Our target is the heterocyst frequency control protein PatD from Tumidithrix elongata.

Target sequence: MTYTQPEERSMGNNQYIFLKEKLEKLKEELGQVSDRDTNSVKHLGQLHSEIQSFFQSQILDIPISSASSELEEKILSYYVELNKQLKLLGVDFTMLQVARNPTTWQQRQQQAIARLSTLISYCEALLEVRF

Starting nanobody, numbered sequentially along the chain: QVQLVESGGGLVQPGGSLRLSCAASGFTSDISLMGWYRQAPGKQRELVARFHESLPPYYADSVKGRFTISGDNAKNTVYLQMNSLKPEDTAVYYCNALQTNPADPFDPDSYWGQGTQVTVSS

Predicted starting complex, target first:
């Protein structure tokens, strides 16, 4: 049976889905890169920069439409944590680009992958919050 | 004790200016986000402006170009410069601070000031 009920998602839900999908792709691609592939690491860093710009312009800069101040505070809390983790992810990609030791590189790759999983879980939580 | 203290409200004629200040004290860790909300009689509280040190500020459409939010990180203080004030800007203005909880990032601490009245009337 196909789901046929009217779309109940707000404009914000569409943006959370796009953010989640971009993060999932970035995580998948990062998991396939080796320490010898410096051009791929640079490309992933640019993808991260694009994701961060999207978050700023399409999520952070948009007024929260909410029925209550308690719900708004929870949504803002996710935004604060998303912003923090997206900024730290940028640091992760910078460190991947400069790491010379293969063990250090793998440790930083694992940290970035874990951070992407955290970011994705925040998007999932936002999608489950009802307005 | 955590406190947010607003100041700078008052009565002003249309076209006038006011500068609101909010000083935060008693926090044991960094404040993640500060902002100004307002509530007119009979209306819901609405976000006016949001400040974050490393991001462009956010403004509600109704105040863009007229209001400017800024911060002084050394003093844990946020300011709202309100220019070209209109009668529609009449409200109680509240400072808000959001402090994320590292132990539970999905249950943040939210703090509110007592509010400062802004009245725009001829």
């Amino acid at each position: 049976m196909t789901y046929t009920q009217p779309e109940e998602r707000s404009m914000g839900n569409n943006q959370y889905i796009f953010l989640k999908e971009k993060l999932e792709k970035l995580k998948e691609e990062l998991g396939q890169v080796s320490d010898r592939d410096t051009n791929s690491v640079k490309h992933l860093g640019q993808l991260h920069s694009e994701i961060q710009s999207f978050f700023q312009s399409q999520i952070l800069d948009i007024p929260i439409s909410s029925a209550s101040s308690e719900l708004e505070e929870k949504i803002l809390s996710y935004y604060v944590e998303l912003n923090k983790q997206l900024k730290l992810l940028g640091v992760d990609f910078t460190m991947l680009q400069v790491a010379r030791n293969p063990t250090t590189w793998q440790q930083r790759q694992q940290q970035a992958i874990a951070r992407l999983s955290t970011l994705i879980s925040y998007c999932e939580a936002l999608l489950e919050v009802r307005f | 004790q955590v406190q947010l203290v607003e100041s700078g409200g008052g009565l002003v004629q249309p076209g006038g200016s006011l500068r609101l200040s909010c000083a935060a004290s008693g926090f044991t860790s960094d404040i993640s986000l500060m902002g100004w909300y307002r509530q007119a009689p009979g209306k819901q509280r609405e976000l006016v402006a949001r400040f974050h040190e490393s991001l462009p500020p956010y403004y509600a459409d109704s105040v863009k170009g007229r209001f400017t939010i800024s911060g002084d990180n050394a003093k844990n203080t946020v300011y709202l410069q309100m220019n070209s004030l209109k009668p529609e800007d009449t409200a109680v203005y509240y400072c808000n601070a959001l402090q994320t909880n590292p132990a539970d990032p999905f249950d943040p601490d939210s703090y509110w000031g007592q509010g400062t009245q802004v009245t725009v009337s001829s």

Every structure and binding effect we discuss is a computed prediction, not an experimental finding.

## Trial 1: T100S/P108F

We begin in the binder's CDR3, where T100S/P108F trims a threonine and swaps a proline for an aromatic ring. The starting design has no reliable placement on PatD, so we cannot say what either residue touches. The variant is predicted to bind more loosely than the start, which remains our incumbent. It cannot be placed either, leaving the loss unexplained.

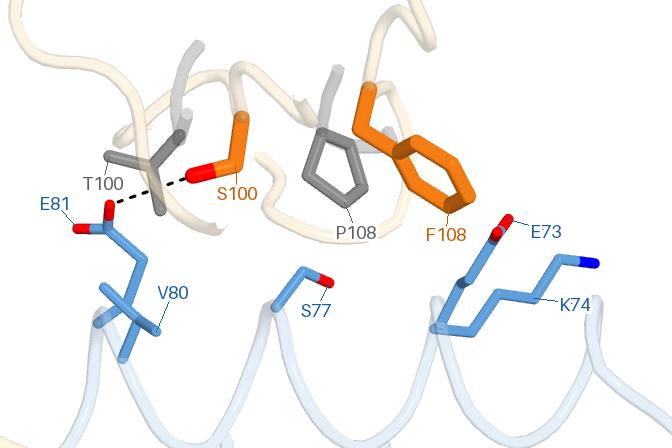
T100S/P108F is shown with old side chains in gray, new ones in orange, and target E73, K74, S77, V80 and E81 in blue. These views use one predicted model apiece and draw its polar contacts as dashes; the text goes by what most predictions agree on, which may be fewer bonds.

## Trial 2: L33N/L55V

Next, L33N/L55V makes a CDR1 leucine polar and shortens a CDR2 leucine, both with unknown contacts. Predicted affinity is compromised. Losing hydrophobic surface may be the cost, but we have no trustworthy structure to check.

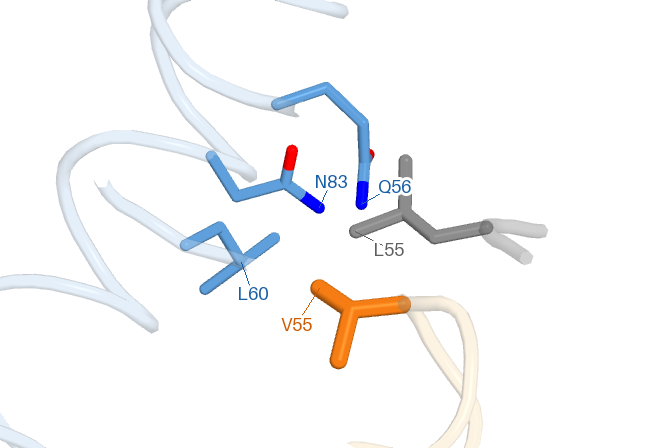
L55V is shown with target Q56, L60 and N83.

## Trial 3: L33S/Y58K

Again from the unplaced start, L33S/Y58K puts a serine in CDR1 and a positive charge in CDR2. The pair is expected to weaken binding. No clear pose emerges, and although a polar residue at binder position 33 has now accompanied two losses, each came with another mutation.

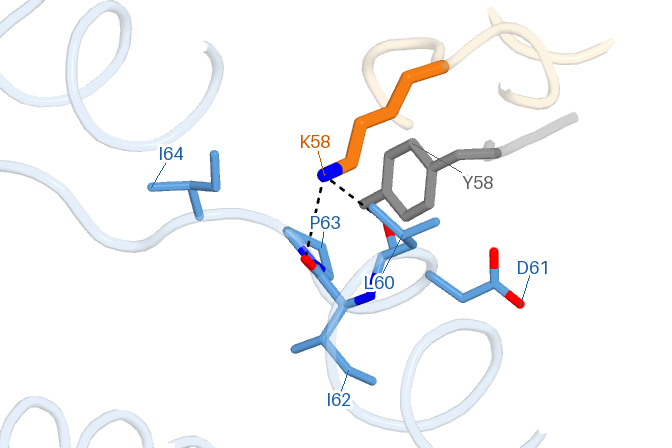
Y58K appears with the target stretch from L60 to I64.

## Trial 4: L33F/T100P

What about an aromatic ring there? L33F/T100P combines one with a proline in CDR3, the original contacts still unknown. The computed binding call is essentially no change, so we keep the start. The pose stays uncertain, and the mutations could be harmless or could cancel out.

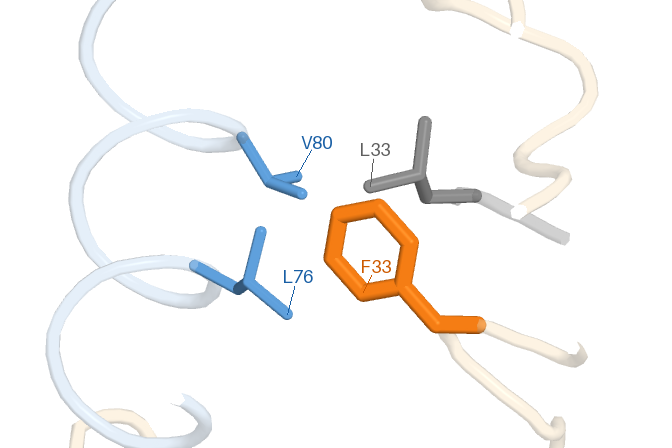
L33F is drawn with target L76 and V80.

## Trial 5: L98I/P108E

L98I/P108E moves a side-chain branch and replaces a proline with an acid, at CDR3 positions whose partners we cannot yet see. The modelled interaction suffers. With no dependable geometry, the cause remains open.

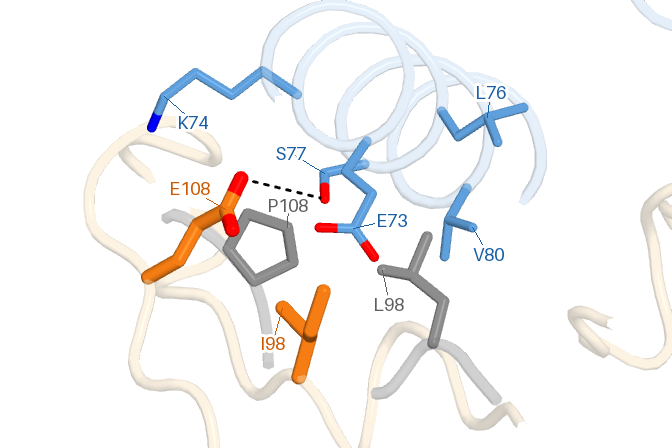
L98I/P108E appears with target E73, K74, L76, S77 and V80.

## Trial 6: P56I/F106L

Now the binder is altered by P56I/F106L, which exchanges a CDR2 proline and a CDR3 phenylalanine, neither with known contacts, for branched aliphatic residues. Its predicted grip stays about as it was, and the start remains the incumbent. We still cannot tell how it sits on the target.

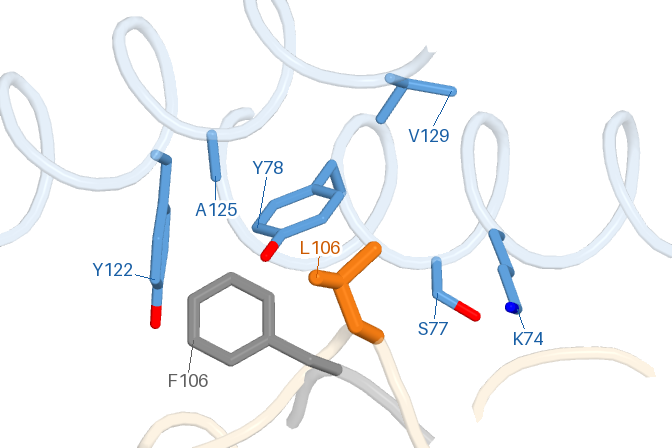
F106L is shown with target residues including K74, Y78, Y122 and V129.

## Trial 7: L33I/F106G

L33I/F106G turns the unplaced binder's CDR1 leucine into its isomer and removes a CDR3 side chain altogether. The variant is predicted to bind far more tightly, and it becomes the incumbent.

We now have a credible pose. Binder I33 rests against L76 and V80 on a target helix, and the backbone of binder G106 hydrogen bonds to target Y78. Isoleucine plausibly fits that hydrophobic patch, while glycine may let CDR3 approach closely. We cannot divide the credit between them.

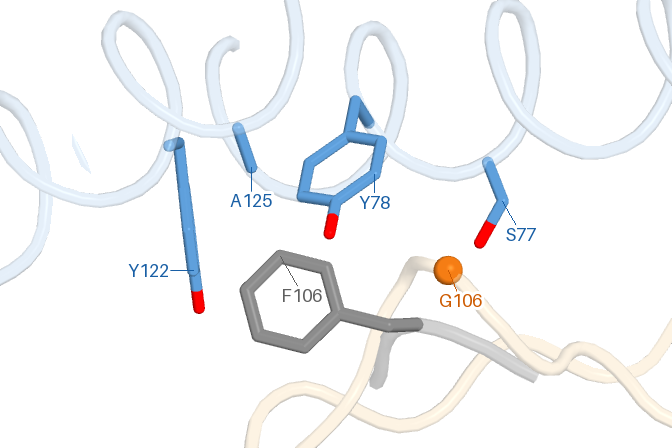
F106G is drawn with target S77, Y78, Y122 and A125.

## Trial 8: T100S/P105I

T100S/P105I changes two CDR3 residues. Binder T100 lies against target S77, V80 and E81, hydrogen bonding to the last. Binder P105 meets target Y78, E81 and Y122, while its backbone bonds to S77. Predicted affinity is severely compromised.

Binder S100 makes no lasting contact, although I105 keeps the proline's partners. New contacts appear elsewhere, but binder P102 and G106 lose their backbone bonds to target Y122 and Y78, respectively. The original pair may support the shape of the whole loop.

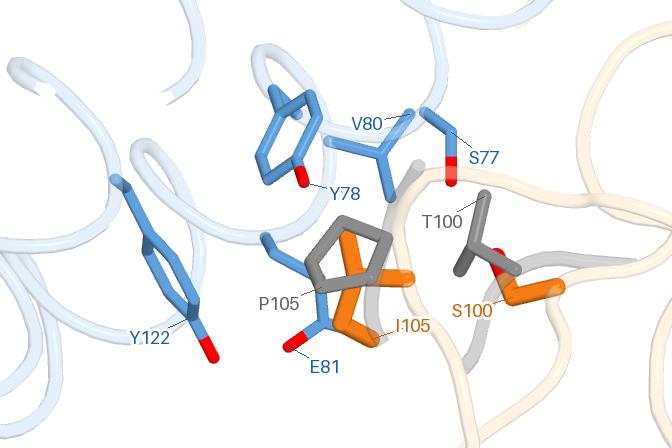
T100S/P105I appears with target S77, Y78, V80, E81 and Y122.

## Trial 9: S54A/T100I

S54A/T100I removes two hydroxyls. Binder S54, in CDR2, only grazes target Q56, L60, N83 and K87, whereas T100 has the packing and the bond to target E81 we just saw. The pair is expected to improve binding, and we carry both forward.

Binder A54 remains peripheral, and I100 sits on target S77 and V80. The bond to E81 goes, as do backbone bonds from binder P105 and G106, so the contacts alone do not explain the gain. Perhaps a branched, nonpolar side chain suits target V80, which would also fit serine's poor showing.

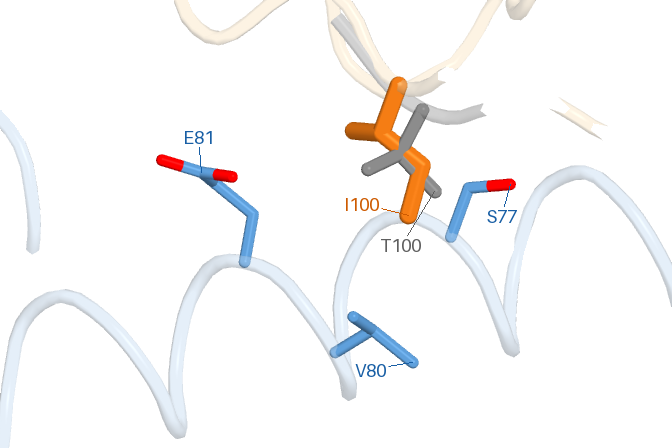
T100I is shown with target S77, V80 and E81.

## Trial 10: H52I/G106W

H52I/G106W replaces a CDR2 histidine that leans on target V80 and enlarges the CDR3 glycine, which now just brushes target K74 and Y78. The predicted binding call is a loss.

Binder W106 reaches target L71, K74, Y78 and V129, and I52 meets target L76. But the pose shifts, and binder L55 leaves target L76 and V80. The new contacts may not repay that disturbance of the hydrophobic patch.

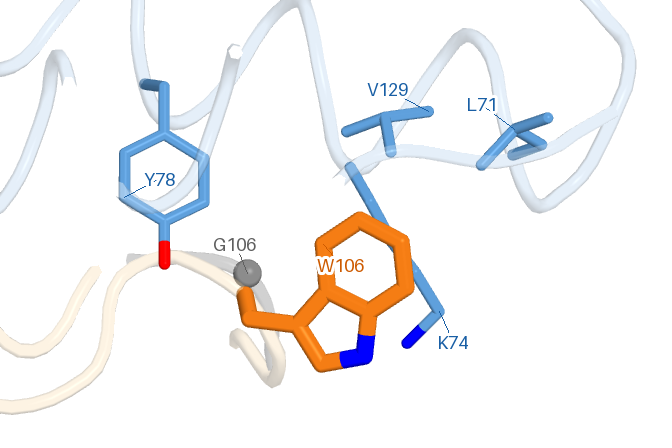
G106W is drawn with target L71, K74, Y78 and V129.

## Trial 11: I33N/P105N

I33N/P105N puts amides in CDR1 and CDR3, where binder I33 covers target L76 and V80 and binder P105 nestles against target Y78, E81 and Y122. The modelled interaction suffers badly, and the binder can no longer be placed reliably. Polar groups probably serve these largely hydrophobic and aromatic surfaces poorly, though either mutation could dominate.

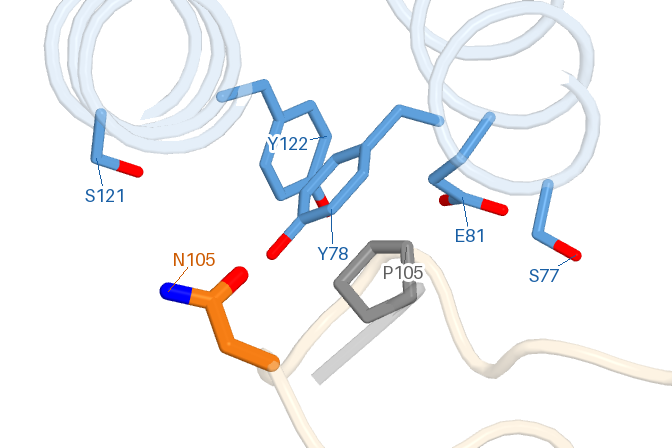
The P105N variant is laid onto the earlier design's pose, with target S77, Y78, E81, S121 and Y122.

## Trial 12: P56V/P105A

With P56V/P105A, the binder gives up two prolines: one in CDR2 touching target D61, and the CDR3 one beside target Y78, E81 and Y122. Its predicted grip is greatly loosened.

Binder V56 finds no stable partner, A105 offers only a backbone bond to target Y78, and binder I100 slips off target V80. The prolines likely supply both contact surface and loop stiffness.

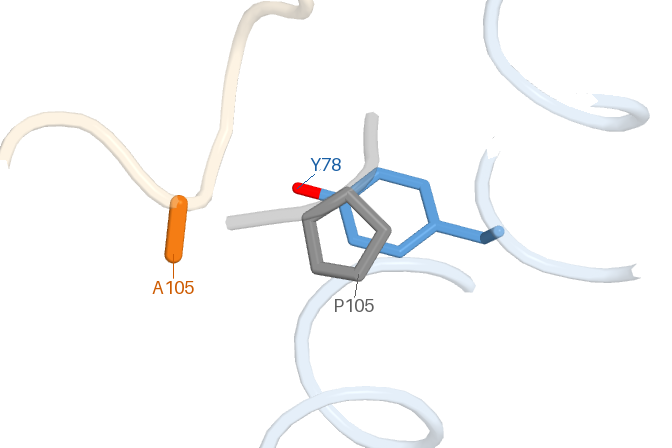
P105A appears with target Y78, the old binder laid onto the new pose.

## Trial 13: D104E/G106L

D104E/G106L enlarges two CDR3 residues, an aspartate that skims target Y78 and the glycine near target K74 and Y78. The variant is predicted to bind far more loosely than the incumbent.

Binder L106 presses on target Y78, while E104 has no steady partner. The pose moves, breaking hydrogen bonds from binder Y37 to target E73 and from binder P102 to target Y122. As with tryptophan, bulk at 106 may displace the binder, although D104E could contribute.

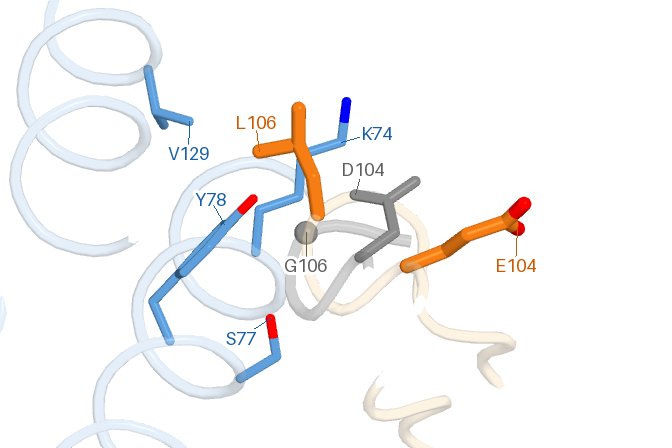
D104E/G106L is shown with target K74, S77, Y78 and V129.

## Trial 14: H52F/P56F

H52F/P56F brings two phenylalanines into CDR2, where the histidine contacts target V80 and the proline contacts target D61. Computed affinity falls sharply.

Binder F52 covers target L76 and V80, but binder L55 loses both, and F56 hardly reaches target D61. Notice that both replacements of H52 coincide with L55 leaving this patch, which suggests that they compete with it for room.

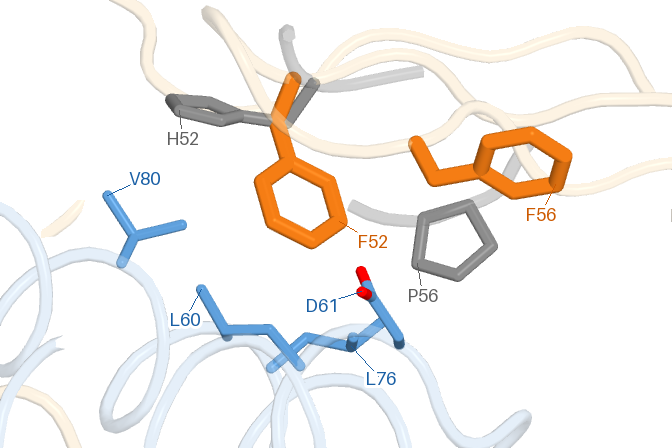
H52F/P56F is drawn with target L60, D61, L76 and V80.

## Trial 15: I31D/D107N

I31D/D107N adds a negative charge to CDR1 and removes one from CDR3. Neither original residue touches the target consistently. The pair is expected to improve binding, and the variant becomes the incumbent.

Binder N107 and the backbone of G106 now hydrogen bond to target K74, and binder A54 settles against target N83. Binder D31 lies near target E81, a like-charge pairing that should be unfavorable. The new contacts may outweigh it, but neither mutation is tested alone.

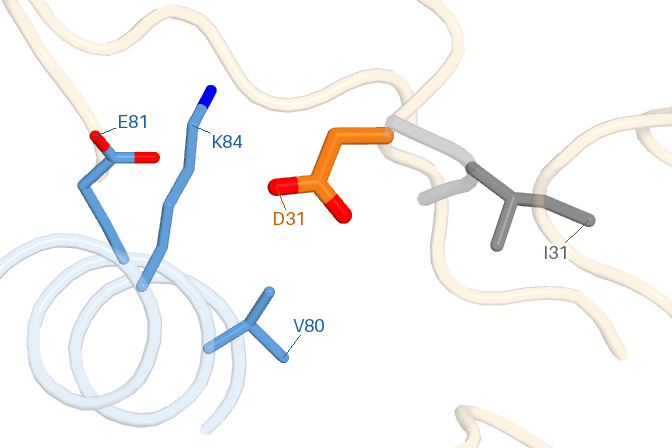
I31D appears with target V80, E81 and K84.

## What PatD wants from a binder

Our best design carries I31D/L33I/S54A/T100I/F106G/D107N and is predicted to bind far better than the start, with a confidently modelled interface.

Final sequence: QVQLVESGGGLVQPGGSLRLSCAASGFTSDDSIMGWYRQAPGKQRELVARFHEALPPYYADSVKGRFTISGDNAKNTVYLQMNSLKPEDTAVYYCNALQINPADPGNPDSYWGQGTQVTVSS

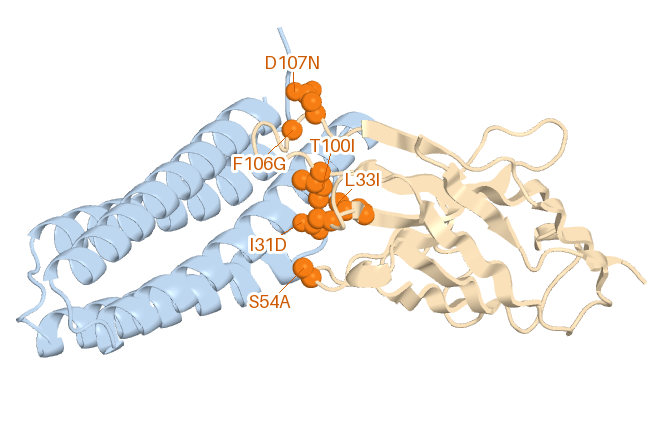
The final complex shows the target in pale blue and the binder in pale orange, with side chains that differ from the start as orange spheres.

The predictions favor covering target L76 and V80 with aliphatic side chains: binder I33 and L55 reach both, and I100 joins them on V80. Binder R50 and H52 flank this patch, while A54 and P56 touch target N83 and D61.

In CDR3, they favor prolines at 102 and 105 against the target's Y78, E81 and Y122 surface, with glycine at 106 and a neutral amide at 107 bonding to target K74. Binder L98 and P108 add packing on target E73 and S77.

They argue against polar residues at binder position 33, serine at 100, replacing H52 or P105, and restoring bulk at 106, even when that adds contacts. Because every trial pairs two mutations, each of these preferences remains an inference.